A nanobody on the strand and helix of a KTSC domain

The surface covered in this case belongs to a KTSC domain-containing protein from Psychrobacter. It consists of a largely hydrophobic strand near the amino terminus and a helix near the carboxyl terminus that mixes charged and nonpolar side chains. The binder is a nanobody (VHH), numbered sequentially along its chain rather than by an antibody scheme. All structures and binding effects here are predictions, plausible perhaps, but never measured.

Target sequence: MFLVIQNDTINLNDISRISKEGSTIKVYFISQSSAAVYEYDTESDASEVEYKIFKNLEEKKLVV

Starting nanobody: QVQLQESGGGLVQAGGSLRLSCAASGRISSKTTMGWYRQAPGKERELVATIVKPDIMIYADSVRGRFTIARDNAKNTVYLQMNSLNPEDTAVYYCNAELYWDPSGGDEKYWGQGTQVTVSS

Predicted complex (target, then binder):
């Protein structure tokens, strides 16, 4: 499984953590120390993104 | 209620391309998650691609670099562009839509009737 987000392509197995900070989504990786940072227009938009990513990971039986 | 109608399936030779369409009618919005699943005879239904937002998609590894999901919000239609098809892509392809009417758990899932894709060697 892989995720396409804002023109990035991410292997879901390389994700160690996803967090939301205000209107920002941060994706952390097992393979590297720096996080990818994704800005959204509002806190509500970022919350929807975070929820839908986790919802789809859970339904597809991926870890977390 | 929501109705989903798939189209664009058919018979194609290996290496060929097809474009599937799924038109949604009823209570659909730009925030509805839409996607494609497929099921070959004797196998479990599997995710092919889902589009969460215009900039957020999830794909199966088996279709990486070959399939692209896209959505036209004005037409409430989701597309699956399938390139470099091989016989293992042979399946019934199902459109899916997920709606959330109530944060307390009123999830609604809708499925199309499916469209057959057959890839000959």
């Amino acid at each position: 499984m892989f995720l396409v987000i804002q023109n990035d392509t991410i292997n879901l197995n390389d994700i160690s953590r996803i967090s939301k900070e205000g209107s920002t989504i941060k994706v952390y990786f097992i393979s590297q120390s720096s996080a990818a940072v994704y800005e959204y227009d509002t806190e509500s938009d970022a919350s929807e993104v975070e929820y839908k990513i986790f919802k789809n990971l859970e339904e597809k039986k991926l870890v977390v | 209620q929501v109705q989903l109608q798939e189209s664009g399936g058919g018979l194609v030779q290996a290496g060929g391309s097809l474009r599937l369409s799924c038109a949604a009618s009823g209570r659909i919005s730009s925030k509805t998650t839409m996607g494609w699943y497929r099921q070959a005879p004797g196998k479990e239904r599997e995710l092919v691609a889902t589009i969460v937002k215009p900039d957020i998609m999830i794909y199966a590894d088996s279709v990486r670099g070959r399939f692209t999901i896209a959505r036209d919000n004005a037409k409430n239609t989701v597309y699956l562009q399938m390139n470099s098809l091989n016989p293992e892509d042979t399946a019934v392809y199902y459109c899916n839509a997920e709606l959330y009417w109530d944060p307390s758990g009123g999830d609604e899932k809708y499925w199309g009737q499916g469209t057959q894709v057959t890839v000959s060697s």

At the outset, the binder's CDR2 pairs with the target strand through backbone hydrogen bonds to Phe2, Val4 and Gln6, while all three CDR loops reach the helix between Glu48 and Lys60. Each variant is made from, and compared with, the best design so far, called the template. Mutations always refer to the binder.

1. The first variant combines p.Ile56Leu in CDR2 with p.Glu98Trp in CDR3. Ile56 rests against the target's Val49, and Glu98 lies near the like charge of its Glu59. The variant is superior by the score and becomes the template. Leu56 reaches the target's Leu3, Ile5 and Ile53, joining strand to helix, and Trp98 lies across Lys55, Asn56 and Glu59. The binder's Tyr100 gains contact with Lys52, while its Lys53 loses a salt bridge to Glu48 and its packing on Val49. Better hydrophobic fit and relief of repulsion may both help, but their shares cannot be separated.

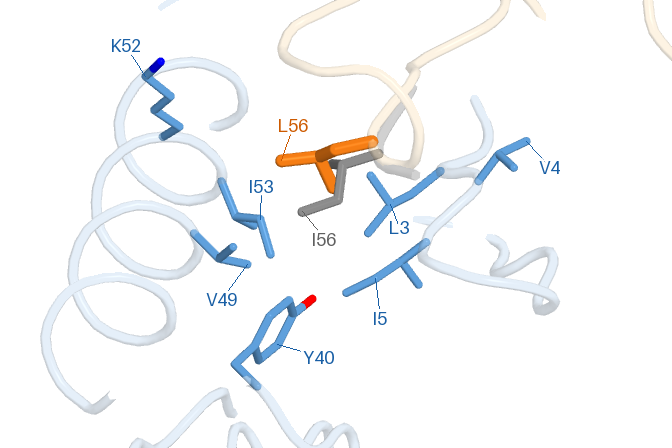
The site of p.Ile56Leu, with the old side chain in gray, the new in orange and target residues, including Leu3, Ile5, Val49 and Ile53, in blue. These views use one predicted model apiece and draw its polar contacts as dashes; some don't hold up in repeat predictions, and the text doesn't count them.

2. In CDR3, p.Tyr100Ile replaces a ring that packs against the target's Tyr51, Lys52 and Lys55 and hydrogen-bonds to its Asn56. The score is essentially unchanged, and the template stays. Ile100 keeps all three packing partners without the hydrogen bond, which suggests that nonpolar cover matters more here than the hydroxyl.

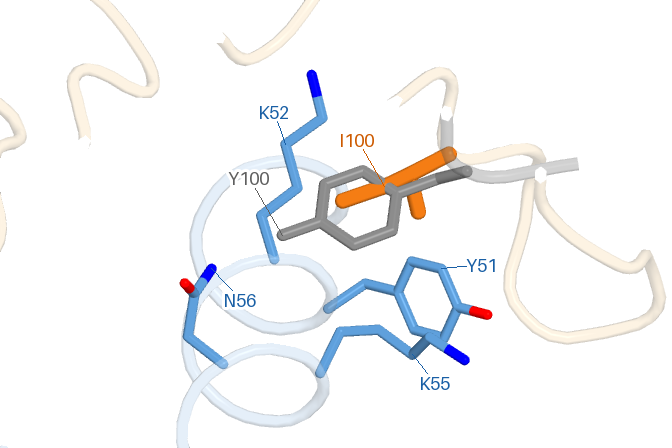
The mutation p.Tyr100Ile beside the target's Tyr51, Lys52, Lys55 and Asn56.

3. Two CDR3 mutations come together, p.Trp98Tyr and p.Asp107Tyr. Trp98 covers the target's Lys55, Asn56 and Glu59, and Asp107 forms a salt bridge with the same Lys55. This variant is far inferior by the score and is dropped. The prediction no longer places the binder reliably. A smaller ring at 98, the lost charge at 107 or both could be responsible.

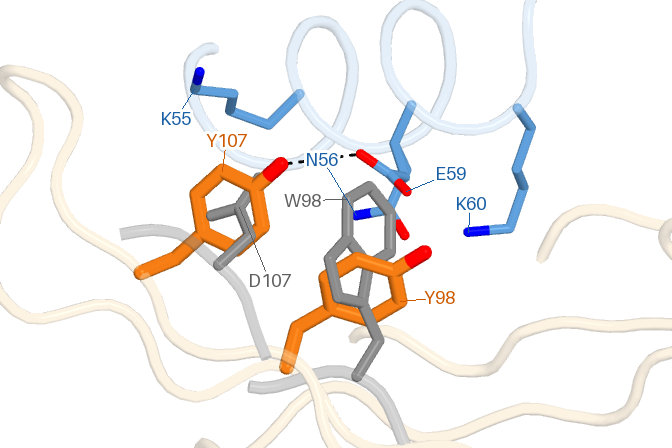
The mutations p.Trp98Tyr and p.Asp107Tyr with the target's Lys55, Asn56, Glu59 and Lys60.

4. The pair p.Asp55Glu and p.Ile58Asp alters CDR2. Asp55 touches the target's Gln6 and shares a backbone hydrogen bond with it, while Ile58 packs against the target's Met1 and Asn56. By the score the pair is far inferior, and neither mutation is kept. No dependable binding mode emerges. Placing a carboxylate where a hydrophobic side chain was sheltered is the more suspect change, although this variant alone cannot establish that.

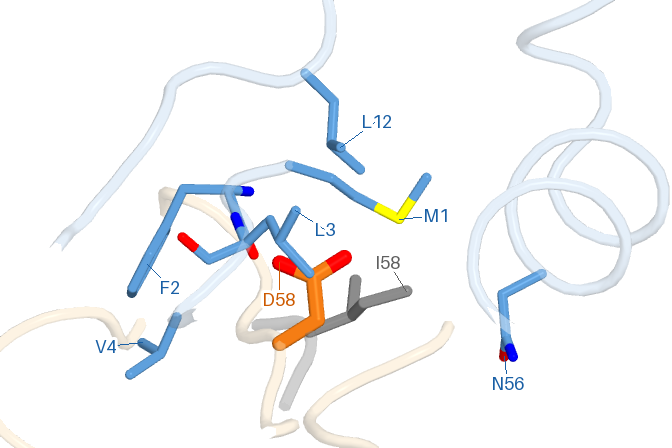
The mutation p.Ile58Asp, laid onto the template's pose, near the target's Met1, Leu3, Leu12 and Asn56.

5. The mutation p.Met57Asn falls in the middle of the paired CDR2 segment, where Met57 meets the target's Val4 through both a backbone hydrogen bond and packing. The result is far inferior by the score, so the template is retained. The position of the binder becomes uncertain. Asparagine can in principle make the same backbone bond, but it is short, polar and less inclined to form strands, and so is probably a poor neighbour for valine.

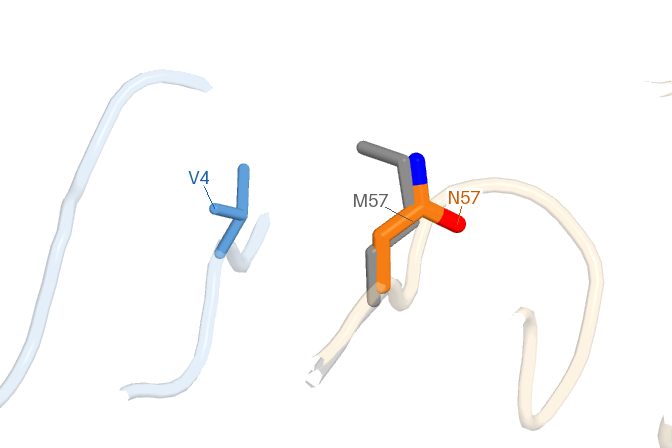
The mutation p.Met57Asn, laid onto the template's pose, opposite the target's Val4.

6. Adjacent CDR2 residues change in p.Asp55Ser and p.Leu56Tyr. Asp55 pairs with the target's Gln6, and Leu56 sits among its Leu3, Ile5 and Ile53. The variant proves far inferior by the score and is set aside. It yields no trustworthy complex to inspect. A tyrosine hydroxyl may be hard to accommodate among these aliphatic side chains, but the serine could also contribute.

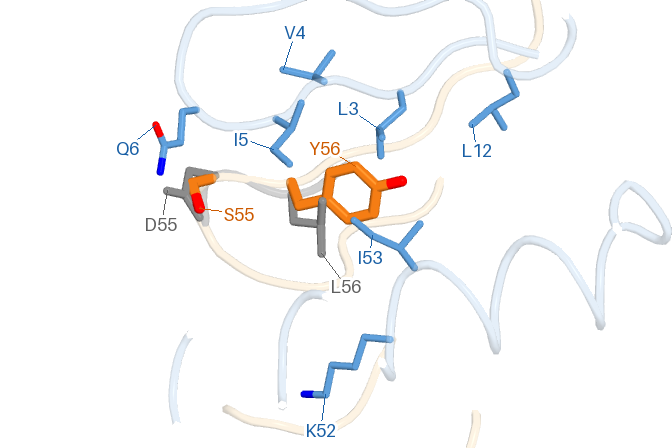
The mutations p.Leu56Tyr and p.Asp55Ser, laid onto the template's pose, with the target's Leu3, Ile5, Gln6 and Ile53.

7. In p.Lys53Leu, the outgoing CDR2 lysine only grazes the target's Val49. This variant is far superior by the score and becomes the template. Leu53 packs against Val49 and Lys52 of the target helix, while the framework's Leu47 loses contact with the target's Met1. The likely gain is that a nonpolar group now covers the valine and the hydrocarbon stem of the target's lysine, in place of a positive charge that had lost its partner.

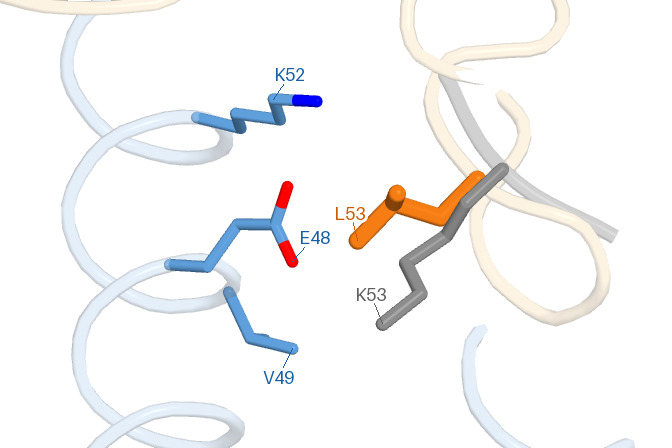
The mutation p.Lys53Leu beside the target's Glu48, Val49 and Lys52.

8. With p.Leu56Phe, a ring replaces the CDR2 leucine lodged against the target's Leu3, Ile5 and Ile53. The two designs are comparable by the score, and leucine stays. Phe56 keeps Leu3 and Ile53 but exchanges Ile5 for Val49 and Lys52. Among the shifts nearby, the binder's Leu53 loses Val49 and its Ile58 gains Leu12. The site apparently has room for a nonpolar ring, which redistributes the packing without improving it. Bulk alone is therefore an unlikely explanation for variant 6.

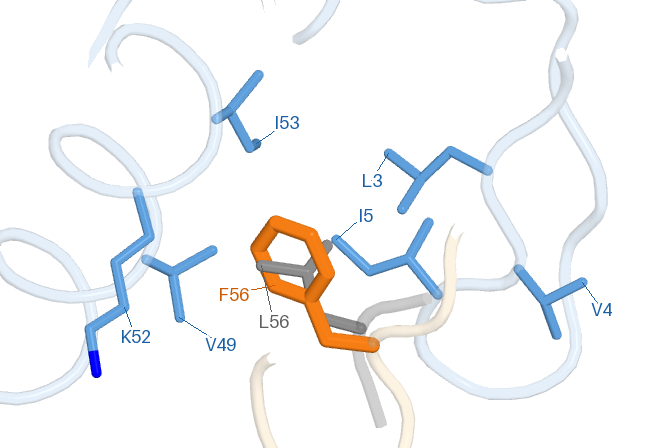
The mutation p.Leu56Phe among the target's Leu3, Ile5, Val49, Lys52 and Ile53.

9. The mutation p.Val52Thr exchanges a methyl for a hydroxyl in a CDR2 residue that touches the target's Lys52 and Asn56. By the score it is far inferior, and valine is retained. Thr52 touches only Lys52. The binder's Leu53 loses both its helix contacts, and its Leu56 slips from the target's Leu3 toward Val49. Since the side chain hardly changes size, polarity is the probable cause, with the hydroxyl unsettling the hydrophobic cluster around it.

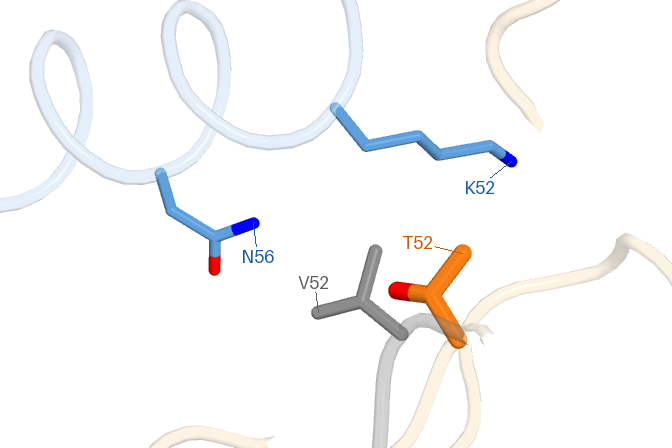
The mutation p.Val52Thr next to the target's Lys52 and Asn56.

10. In CDR1, p.Lys31Trp replaces a lysine that packs against the target's Glu48, forms a salt bridge with it and hydrogen-bonds through its backbone to the target's Lys52. The variant is level with the template by the score and is not adopted. Trp31 lies against Glu48, Tyr51 and Lys52, and the backbone bond passes to the binder's Ser30. Some packing by the binder's Leu53 and Ile58 is lost, while its Leu47 and Thr50 gain contacts. The new packing seems roughly to repay the salt bridge and other losses.

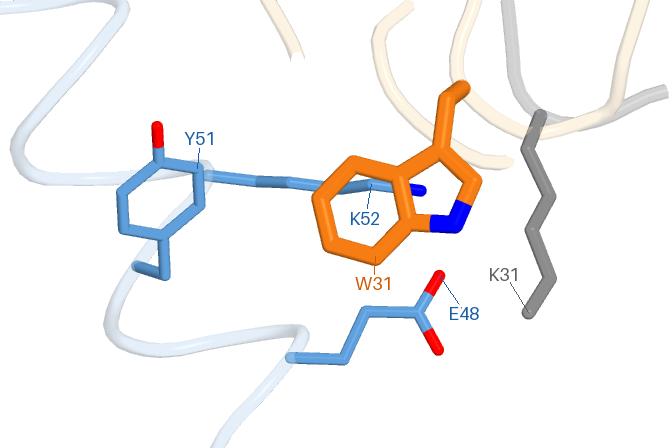
The mutation p.Lys31Trp with the target's Glu48, Tyr51 and Lys52.

11. The neighbouring mutation p.Ser30Leu affects a CDR1 residue with no consistent target contact. The score shows no real difference, and serine remains. Leu30 finds no steady partner either, so its added hydrophobic surface presumably has nothing to cover.

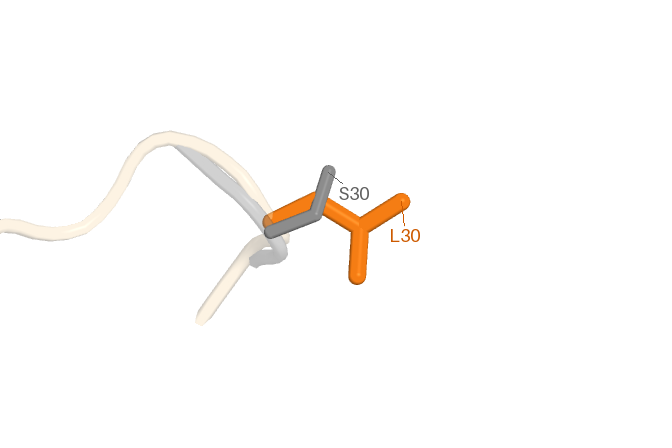
The mutation p.Ser30Leu, with no target residue near enough to be drawn.

12. Here p.Asp55Glu appears alone, lengthening the CDR2 residue that packs and backbone-bonds with the target's Gln6. It is equivalent by the score, leaving the template as it is. Glu55 keeps the hydrogen bond and gives up the packing, so the backbone seems to supply the useful contact. This also points to p.Ile58Asp as the damaging part of variant 4, although the template has changed since then.

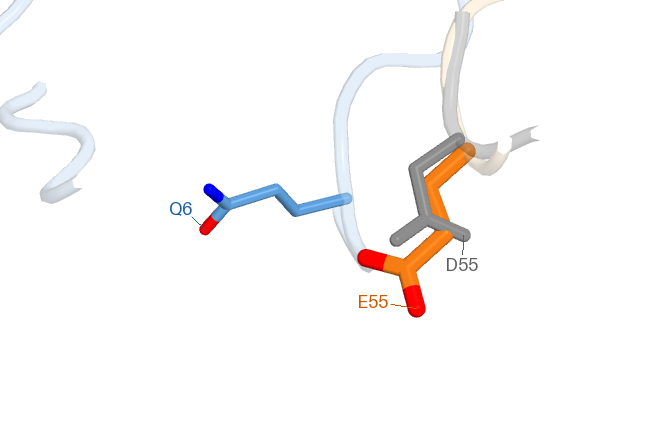
The mutation p.Asp55Glu opposite the target's Gln6.

13. The mutation p.Tyr100Met returns to the CDR3 tyrosine that covers the target's Tyr51, Lys52 and Lys55 and bonds to its Asn56. The score barely moves, and tyrosine is kept. Met100 packs against the two lysines only. Taken with the isoleucine variant, this suggests that several sizeable hydrophobic residues can cover the lysine stems, with neither ring nor hydrogen bond required.

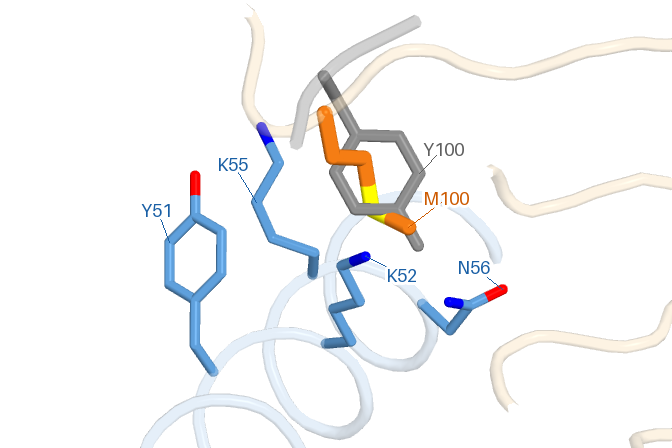
The mutation p.Tyr100Met beside the target's Tyr51, Lys52, Lys55 and Asn56.

14. With p.Leu53Asp, an acid replaces the CDR2 leucine resting on the target's Val49 and Lys52. The variant is inferior by the score and is discarded. Asp53 forms a salt bridge with Lys52, but it also approaches the like charge of Glu48 and no longer covers Val49. Both charges have now fared worse than leucine here, probably because this spot rewards nonpolar packing and has a charge of each sign close by.

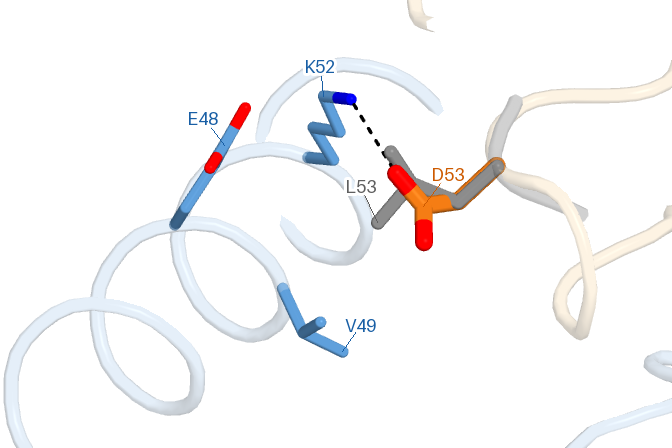
The mutation p.Leu53Asp among the target's Glu48, Val49 and Lys52.

15. In CDR3, p.Trp98Leu shrinks the side chain that spans the target's Lys55, Asn56 and Glu59. Leucine is inferior by the score, so tryptophan stays. Leu98 merely brushes Asn56 and Glu59, and a new contact between the binder's Trp101 and the target's Tyr51 does not make up the difference. The breadth of the indole appears to count, beyond simply removing the original negative charge.

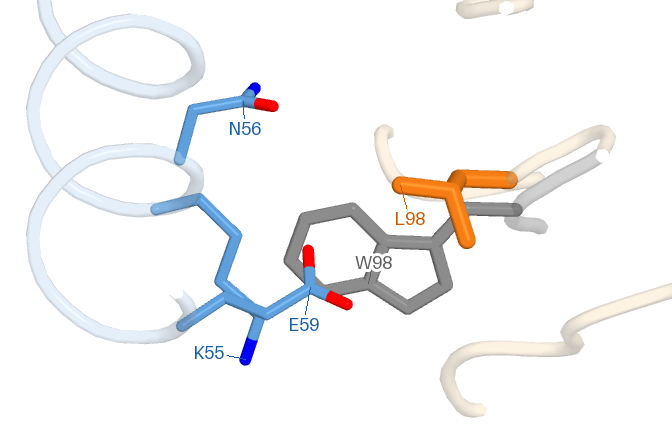
The mutation p.Trp98Leu facing the target's Lys55, Asn56 and Glu59.

16. The mutation p.Thr33Gln lengthens a CDR1 residue that only just reaches the target's Asn56. By the score the variant is superior, and it becomes the template. Gln33 hydrogen-bonds to Asn56, which gives up its bond to the binder's Tyr100. The binder's Ile58 gains the target's Leu3 and Leu12, while its Asp55 stops packing against Gln6. The longer amide plausibly suits the asparagine, and the closer fit at the strand may add to the benefit.

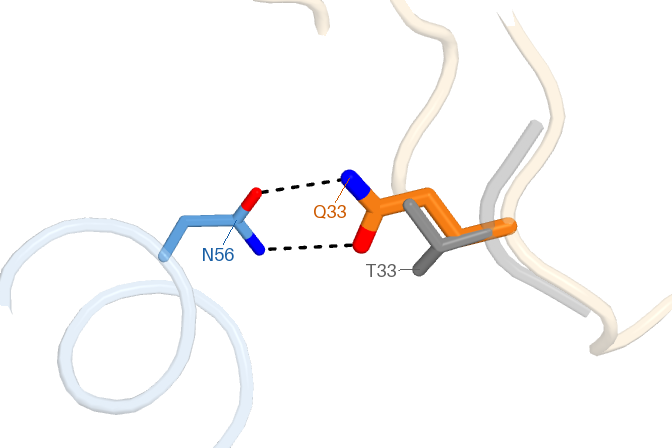
The mutation p.Thr33Gln with the target's Asn56.

17. In p.Tyr59Met, the outgoing CDR2 tyrosine packs against the target's Phe2 and Val4 and shares a backbone hydrogen bond with Phe2. The variant is on a par with the template by the score and is not carried forward. Met59 keeps both interactions with Phe2 but loses Val4. The backbone bond and some nonpolar cover for the phenylalanine seem to suffice.

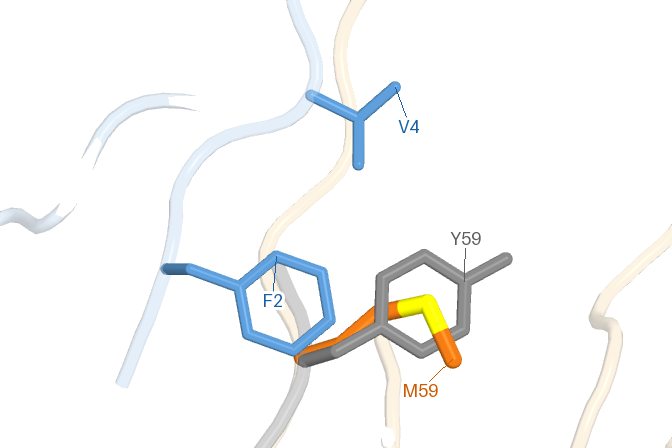
The mutation p.Tyr59Met opposite the target's Phe2 and Val4.

The best design overall is variant 16, carrying p.Thr33Gln, p.Lys53Leu, p.Ile56Leu and p.Glu98Trp. It is far superior to the starting nanobody by the score, and its interface is predicted with confidence.

Final sequence: QVQLQESGGGLVQAGGSLRLSCAASGRISSKTQMGWYRQAPGKERELVATIVLPDLMIYADSVRGRFTIARDNAKNTVYLQMNSLNPEDTAVYYCNAWLYWDPSGGDEKYWGQGTQVTVSS

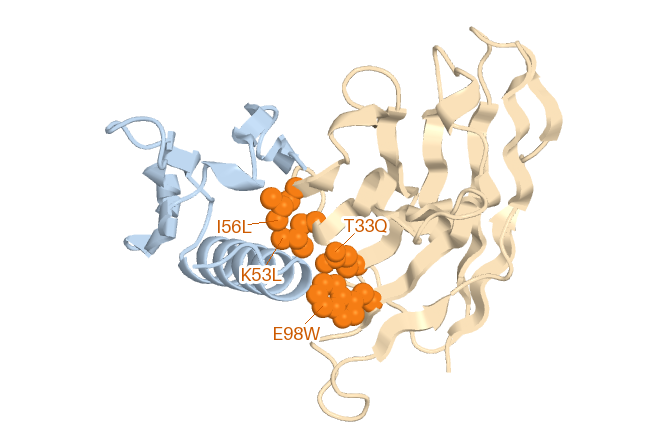
The whole final complex, with the target in pale blue, the binder in pale orange and the side chains that differ from the start as orange spheres.

Along the target strand, the predictions favor a binder that pairs its backbone with Gln6, Val4 and Phe2, here through positions 55, 57 and 59. The side chains at 55 and 59 allow some latitude, whereas 57 prefers methionine to a short polar residue. Between strand and helix, the predictions favor hydrophobic residues: valine at 52, leucine at 53 over the target's Val49 and Lys52, leucine or phenylalanine at 56 against its Leu3 and Ile53, and isoleucine at 58 against its Met1, Leu3 and Leu12.

On the helix, predicted binding is best with a broad tryptophan at 98 across the target's Lys55, Asn56 and Glu59, and a glutamine at 33 reaching Asn56. Position 100 accepts tyrosine, isoleucine or methionine. Salt bridges from the binder's Lys31, Asp107 and Lys109 to the target's Glu48, Lys55 and Glu59 complete the interface, though the first can be traded for packing and the other two are not tested alone. The changes to avoid are polar or charged groups at 52, 53, 57 and probably 58, and a smaller side chain at 98. The predictions reward covering this target's nonpolar surface, including its lysine stems, more consistently than pairing with its charges.